Side-chain changes in a minibinder for ribosomal protein bS20

The starting design is a 65-residue minibinder that lays its first and third helices against a mostly helical face of small ribosomal subunit protein bS20 from Planctomycetota. All structures and outcomes here are computed, not measured in an experiment.

Target sequence: MAHSLSAKKRVRQNVKRRQRNRARKSMVRTAIKKFELAVRNHEVQEAEQYYLAVQRRIDKVAAKGTMHKNTASRTKARMAKKLQELQGKEQAG

Starting design: MSPALRRLLAQYSEAYEAGDKRRARRVHRRYLRRLRREYEESGGAMTEEEYRRKRRYARAVAALD

Computed backbone of the complex, before any changes:
């Protein structure tokens, strides 16, 4: 029961971990906004690039436990649908 | 998009993913300069409307940072 010293160290580590997790989540949200902006503006190649960046970022945060795997999967599926719709409109136009 | 602009877009995305805001801003400026050069050298292949739309979009994306 080295409770007090080990507990104090774990509290400091938990604070740092939560701050990093907030930053990781914020970067994911901003990446998604960039993707959605590209989709709204019919910028297909930019949307494709941000789609790849968001996928890589989501996979990293899910692997580190910052995001639940179900949330990650649903978010990726939603973006994939939007990209496919945009790509279909480019080919039709 | 030209291979050069595609490379700059990828570099911008990489800088953003790394959290390197100074590099992202630097690459963003290079992207705008290159886009203007390609528009001026396009001989009409890129219309003014297309150039202004891409420029406005690139600035809006950078503003999200």
């Amino acid at each position: 029961m080295a409770h007090s010293l080990s507990a104090k160290k774990r509290v400091r580590q938990n604070v740092k971990r939560r701050q990093r997790n907030r930053a990781r989540k914020s970067m994911v949200r901003t990446a998604i906004k960039k993707f959605e902006l590209a989709v709204r503006n019919h910028e297909v190649q930019e949307a494709e690039q941000y789609y790849l960046a968001v996928q890589r970022r989501i996979d990293k945060v899910a692997a580190k436990g910052t995001m639940h795997k179900n949330t990650a999967s649903r978010t990726k599926a939603r973006m994939a649908k939007k990209l496919q719709e945009l790509q279909g409109k480019e080919q039709a136009g | 998009m030209s291979p050069a602009l595609r490379r700059l877009l990828a570099q911008y995305s990489e800088a953003y993913e790394a959290g390197d805001k100074r590099r992202a801003r630097r690459v963003h400026r290079r992207y705008l300069r290159r886009l203007r050069r390609e528009y001026e050298e396009s001989g009409g292949a890129m219309t003014e409307e297309e150039y202004r739309r891409k420029r406005r979009y690139a600035r809006a994306v950078a503003a999200l940072d």

On the binder's first helix, Leu9 and Ser13 rest against target Gln49, and Glu17 pairs with target Arg56. On the third, Tyr57 lies over target Leu37 and Ala38, while Arg53 and Lys54 form salt bridges with target Glu43. Each trial is compared with the parent sequence, the best design up to that point.

Is K54R+L64S expected to enhance or reduce affinity, given that binder Lys54 pairs with target Glu43 and Leu64 lies against target Lys33 and Lys34? It is expected to reduce it, so the starting design stays. No reliable pose emerges, and neither change can be blamed alone.

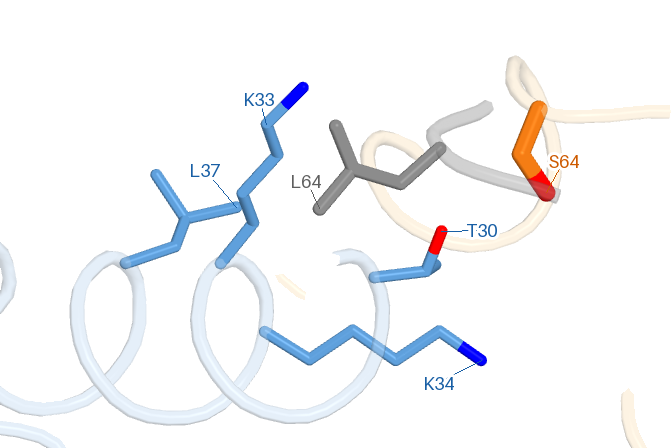
L64S is overlaid on the parent pose near target Thr30, Lys33, Lys34 and Leu37, with the old side chain gray, the new one orange and target residues blue. Only one of the repeated predictions is pictured each time, with dashes for its possible hydrogen bonds; the discussion ignores those that don't recur across predictions.

Should I expect R53K, at the binder's other salt bridge to target Glu43, to boost binding? No, expect a decline, so Arg53 stays. The variant cannot be placed with confidence, but since lysine keeps the charge, arginine's reach or broader hydrogen bonding may matter.

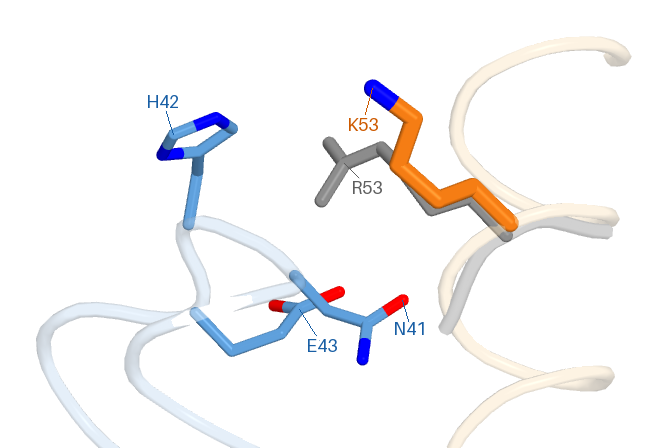
R53K is overlaid on the parent pose beside target Asn41, His42 and Glu43.

Does S13I, replacing the small polar residue against target Gln49, push affinity up or down? Up, by a large predicted margin, and this becomes the parent sequence. Ile13 touches both Gln49 and Tyr50 of the target, and binder Leu9 now reaches Tyr50 too. Better hydrophobic cover for that ring is the likely reason.

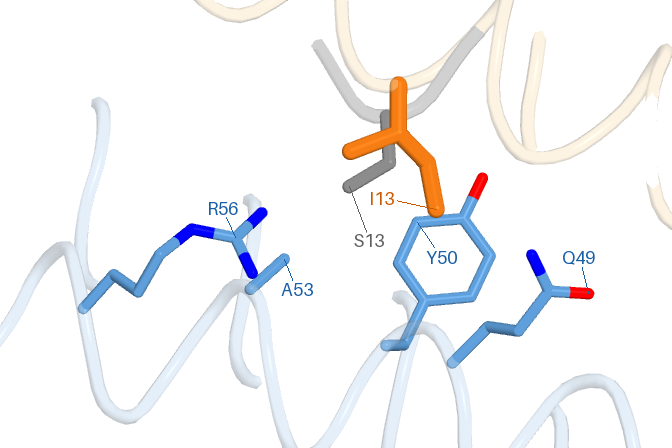
S13I is shown with target Gln49, Tyr50, Ala53 and Arg56.

Would you keep or drop Y12F, which takes the hydroxyl off a ring that only grazes target Lys34 and Tyr50? Drop it; predicted binding suffers. Phe12 grazes the same residues, so its own contacts explain little. Elsewhere, binder Arg6 and Tyr57 lose hydrogen bonds while other contacts form.

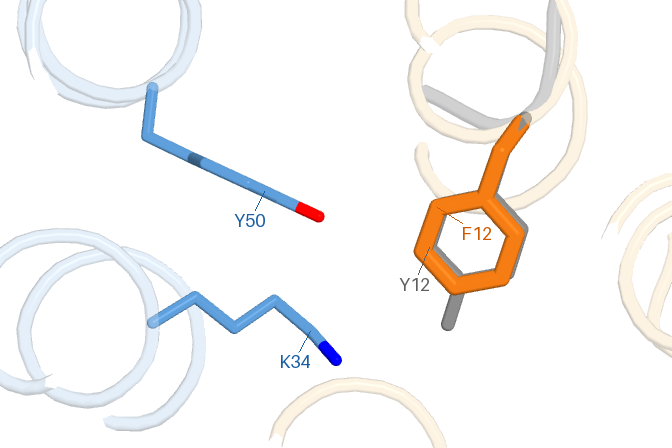
Y12F is shown with target Lys34 and Tyr50.

What happens to binding with I13M+E17H, which alters the packing on target Gln49 and Tyr50 and the salt bridge to target Arg56? It is predicted to fall sharply, and the pair is discarded. There is no dependable pose to inspect. Losing the negative charge or the branched side chain could each contribute.

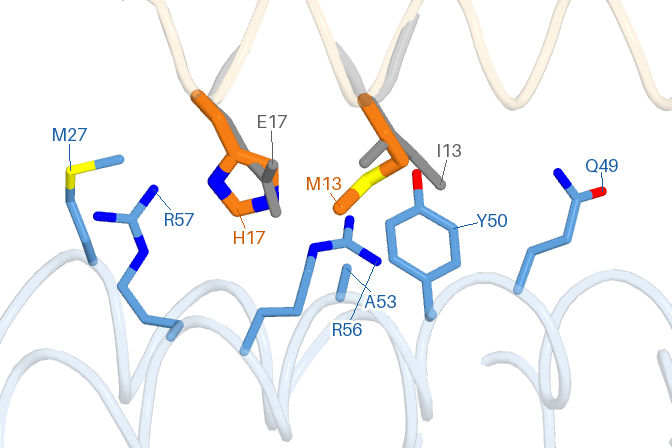
I13M+E17H is overlaid on the parent pose near target Gln49, Tyr50, Arg56 and Arg57.

Binder Tyr57 hydrogen-bonds to the backbone of target Lys34 and sits among Leu37, Ala38, Glu43, Glu46 and Tyr50. Is Y57W expected to enhance or reduce affinity? It is expected to enhance it, and the change is carried forward. Trp57 gives up the hydrogen bond but keeps the packing and adds target Asn41, while binder Leu64 reaches target Leu37. The larger ring may fit this patch more fully.

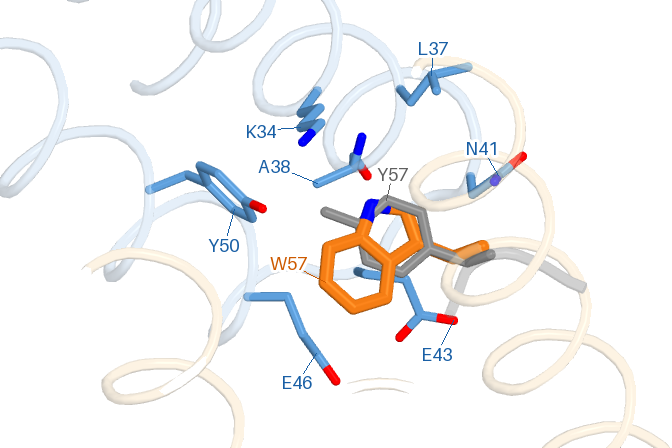
Y57W is shown with target Leu37, Ala38, Asn41, Glu46 and Tyr50.

Binder Val61 and Leu64 both touch target Lys34, and Leu64 also meets Lys33 and Leu37. Should I expect V61E+L64W to boost binding? No, expect a decline; the parent sequence stands. The modelled binder takes a different pose, with Trp64 against target Arg24, Met27, Arg57 and Val61, and Glu61 just brushing target Arg57. The added charge, the added bulk or both may disfavor the original fit.

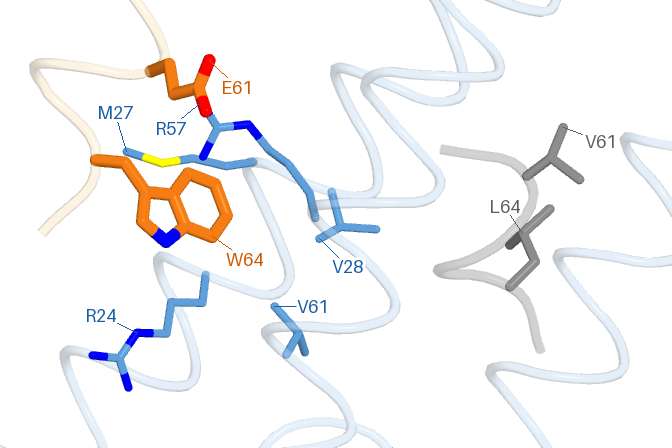
V61E+L64W is shown with the old binder overlaid on the new pose, near target Arg24, Met27, Val28, Arg57 and Val61.

Tyr31, on the binder's second helix, makes only glancing contact with target Glu46. Which way does Y31E push affinity? Far down, in the prediction, so Tyr31 stays. No convincing pose is found. The new acid may repel Glu46, or the ring may be needed to support the binder's own fold.

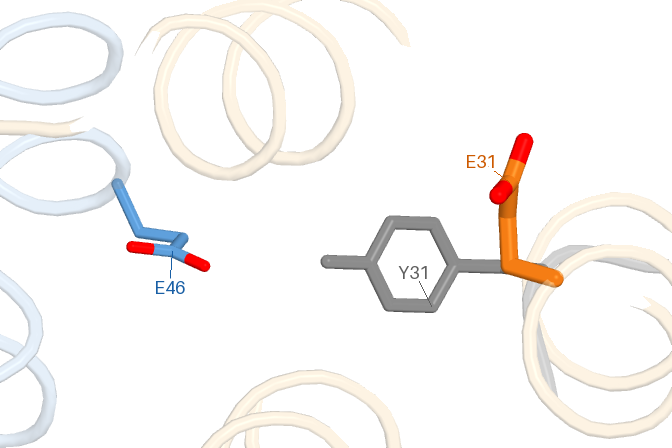
Y31E is overlaid on the parent pose beside target Glu46.

Would you keep or drop L64M, where the binder's tail rests on target Lys33, Lys34 and Leu37? Either way; predicted binding hardly shifts, and the parent sequence retains leucine. Methionine touches the same residues, suggesting that either medium-sized hydrophobic side chain serves.

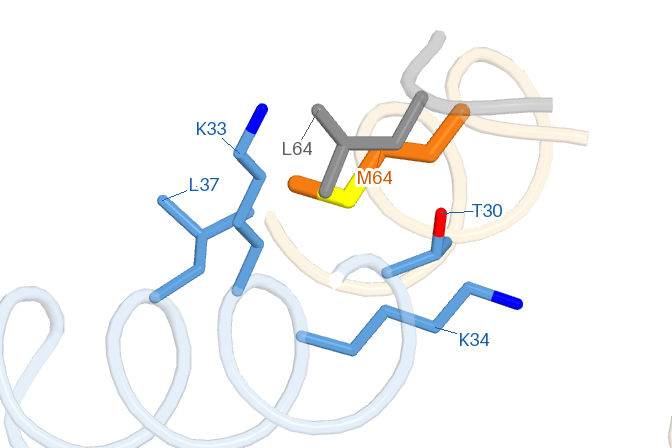
L64M is shown with target Thr30, Lys33, Lys34 and Leu37.

In the current parent sequence, Glu17 only skims target Met27, Ala53 and Arg57. What happens to binding with E17R? It is predicted to drop steeply, so glutamate stays. The variant has no trustworthy pose, but a positive charge near target Arg56 and Arg57 would plausibly be repelled. Charge can matter even where direct contact is light.

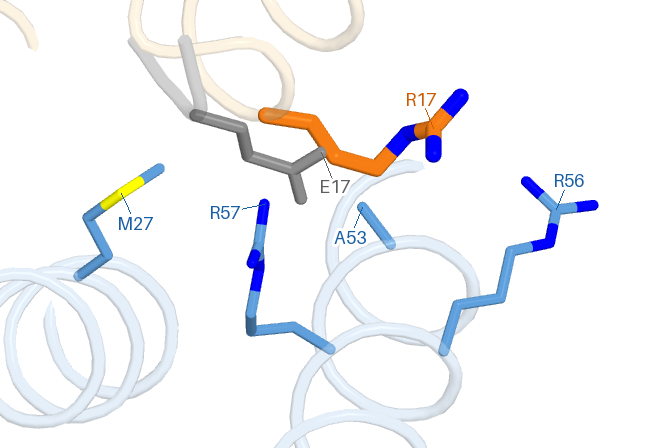
E17R is shown with target Met27, Ala53, Arg56 and Arg57.

Is T47S, in a binder loop with no lasting target contact, expected to enhance or reduce affinity? It is expected to do neither, and Thr47 remains. Serine makes no steady contact either, which probably explains the indifference.

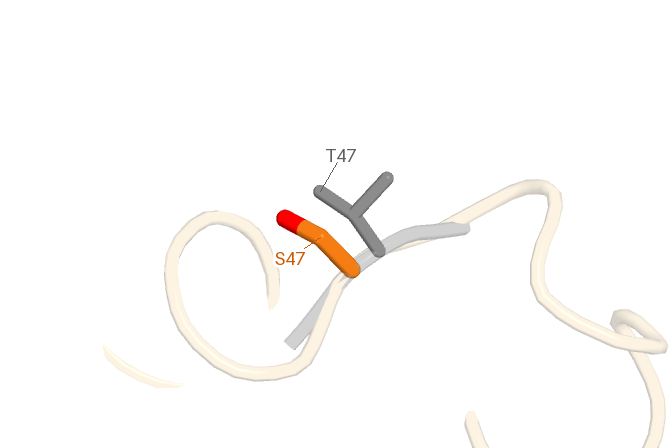
T47S is shown with no target residue near enough to draw.

Should I expect a boost in binding from K54L, when binder Lys54 now bridges to both Glu43 and Glu46 of the target? No, expect a large decline, so lysine is retained. Leucine still touches Glu43 but can form neither salt bridge, suggesting that this acidic spot needs a countercharge more than packing.

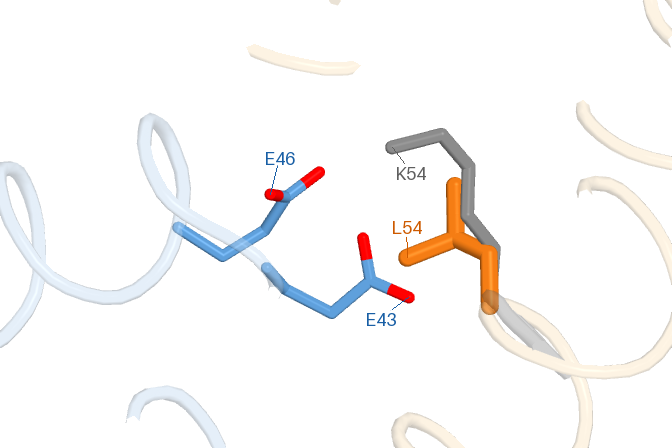
K54L is shown with target Glu43 and Glu46.

Binder Met1 lies against target Gln45 and Glu46, with a backbone hydrogen bond to Gln45, and Tyr16 touches target Met27. Does M1S+Y16E move affinity up or down? Up, as computed, and both changes join the parent sequence. Ser1 keeps only the hydrogen bond. Glu16 forms a salt bridge with target Lys34 and a hydrogen bond with Tyr50, and binder Glu17 regains its bridge to target Arg56. These polar links may explain the gain, though neither change is tested alone.

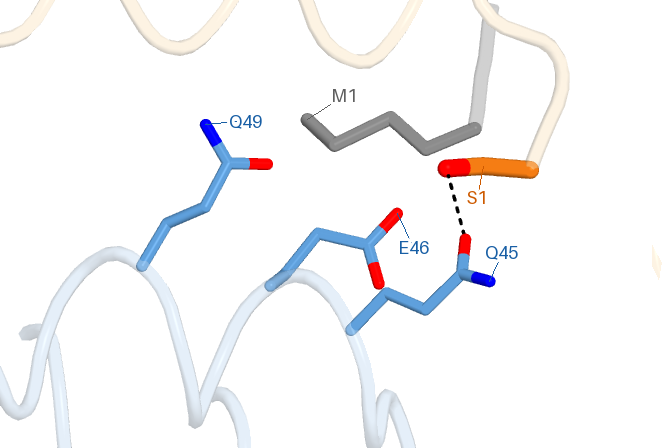
M1S is shown with target Gln45, Glu46 and Gln49.

Would you keep or drop E16Q+E17D, which alters those links to target Lys34, Tyr50 and Arg56? Either way; modelled binding is about the same, so both glutamates stay. Gln16 hydrogen-bonds to Lys34 and Tyr50, while Asp17 pairs with target Arg56 and Arg57. The salt bridge gained at one position may offset the one lost at the other.

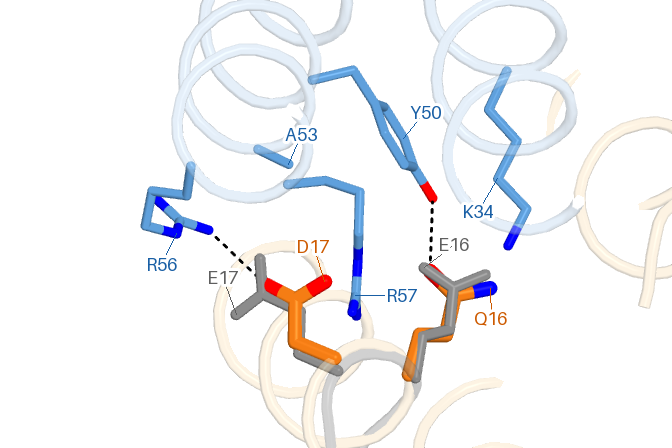
E16Q+E17D is shown with target Lys34, Tyr50, Arg56 and Arg57.

Binder Arg53 hydrogen-bonds to the backbone of target Asn41 and pairs with Glu43. What happens to binding with R53Y? It is predicted to go down, and arginine stays. Tyrosine hydrogen-bonds to both the backbone and side chain of Asn41, which apparently fails to repay the lost salt bridge.

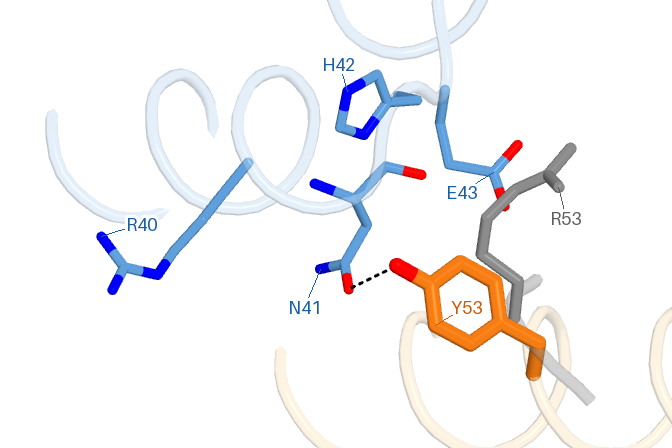
R53Y is shown with target Arg40, Asn41, His42 and Glu43.

With binder Glu17 paired to target Arg56 and Val61 against target Lys34, is E17I+V61Y expected to enhance or reduce affinity? It is expected to reduce it greatly, and the pair is set aside. Ile17 touches target Arg57, but the salt bridge is gone. Tyr61 keeps the Lys34 contact and hydrogen-bonds to target Tyr50, while binder Leu9 and Trp57 lose touch with that ring. Lost charge, crowding around Tyr50 or both could be responsible.

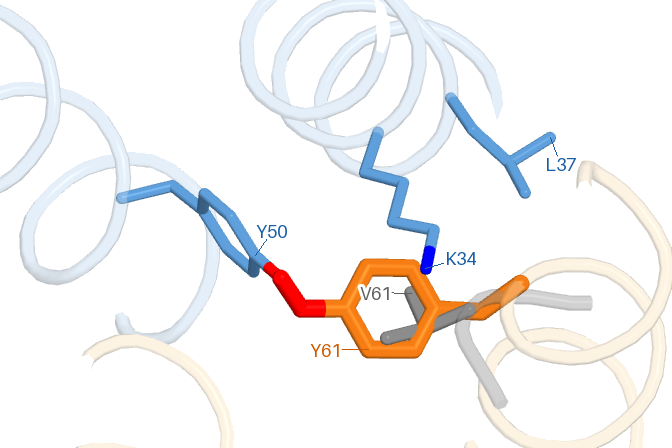
V61Y is shown with target Lys34, Leu37 and Tyr50.

Binder Trp57 spans target Leu37, Ala38, Asn41, Glu43, Glu46 and Tyr50. Should I expect W57F to boost binding? No, expect little change, so tryptophan remains. Phenylalanine covers the same patch except for Asn41. This suggests that tryptophan's advantage over tyrosine owes less to size than to the absence of the hydroxyl.

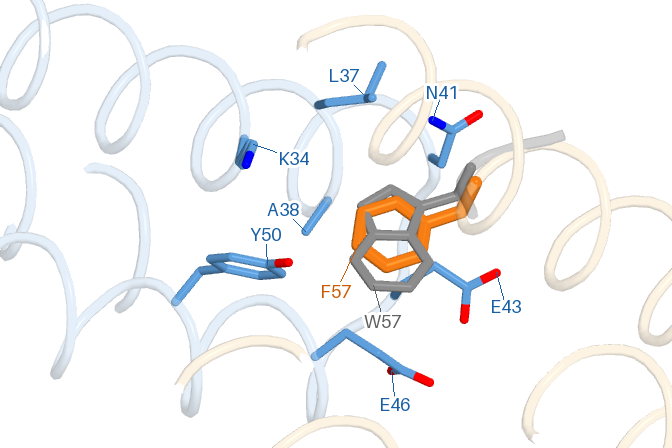
W57F is shown with target Leu37, Ala38, Asn41, Glu46 and Tyr50.

The best design overall carries M1S+S13I+Y16E+Y57W. It has a confidently modelled interface and is predicted to bind far better than the starting design.

Final sequence: SSPALRRLLAQYIEAEEAGDKRRARRVHRRYLRRLRREYEESGGAMTEEEYRRKRRWARAVAALD

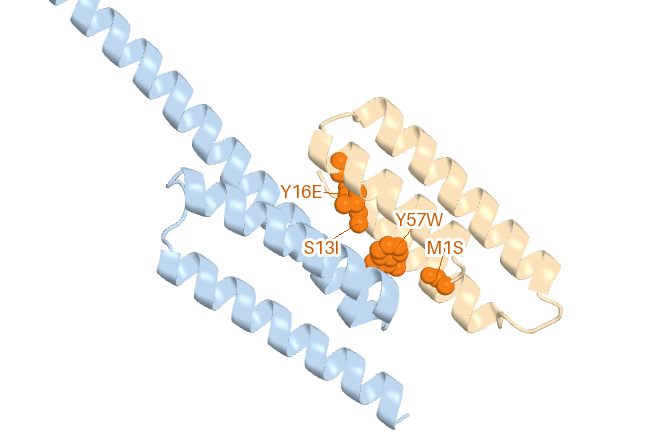
The whole final complex shows the target in pale blue, the binder in pale orange and the side chains of M1S+S13I+Y16E+Y57W as orange spheres.

What does this target want from a binder? The predictions favor a hydrophobic center around target Tyr50, supplied by binder Leu9, Ile13 and a tryptophan or phenylalanine at 57 that also covers target Leu37 and Ala38. Binder Val61 and a leucine or methionine at 64 extend the packing along target Lys34.

Around that center, they favor matched charges: binder Arg53 and Lys54 facing the acidic patch of target Glu43 and Glu46, and an acid at 17 facing target Arg56 and Arg57. Glutamate or glutamine at 16 can link target Lys34 and Tyr50, though each is seen only alongside another change.

The predictions argue against a positive charge at binder position 17, leucine at 54, and lysine or tyrosine at 53. They also disfavor phenylalanine at 12 and glutamate at 31, although the tyrosines there touch the target only lightly. Bulky rings at 61 or 64 look unpromising too, on the weaker evidence of paired changes.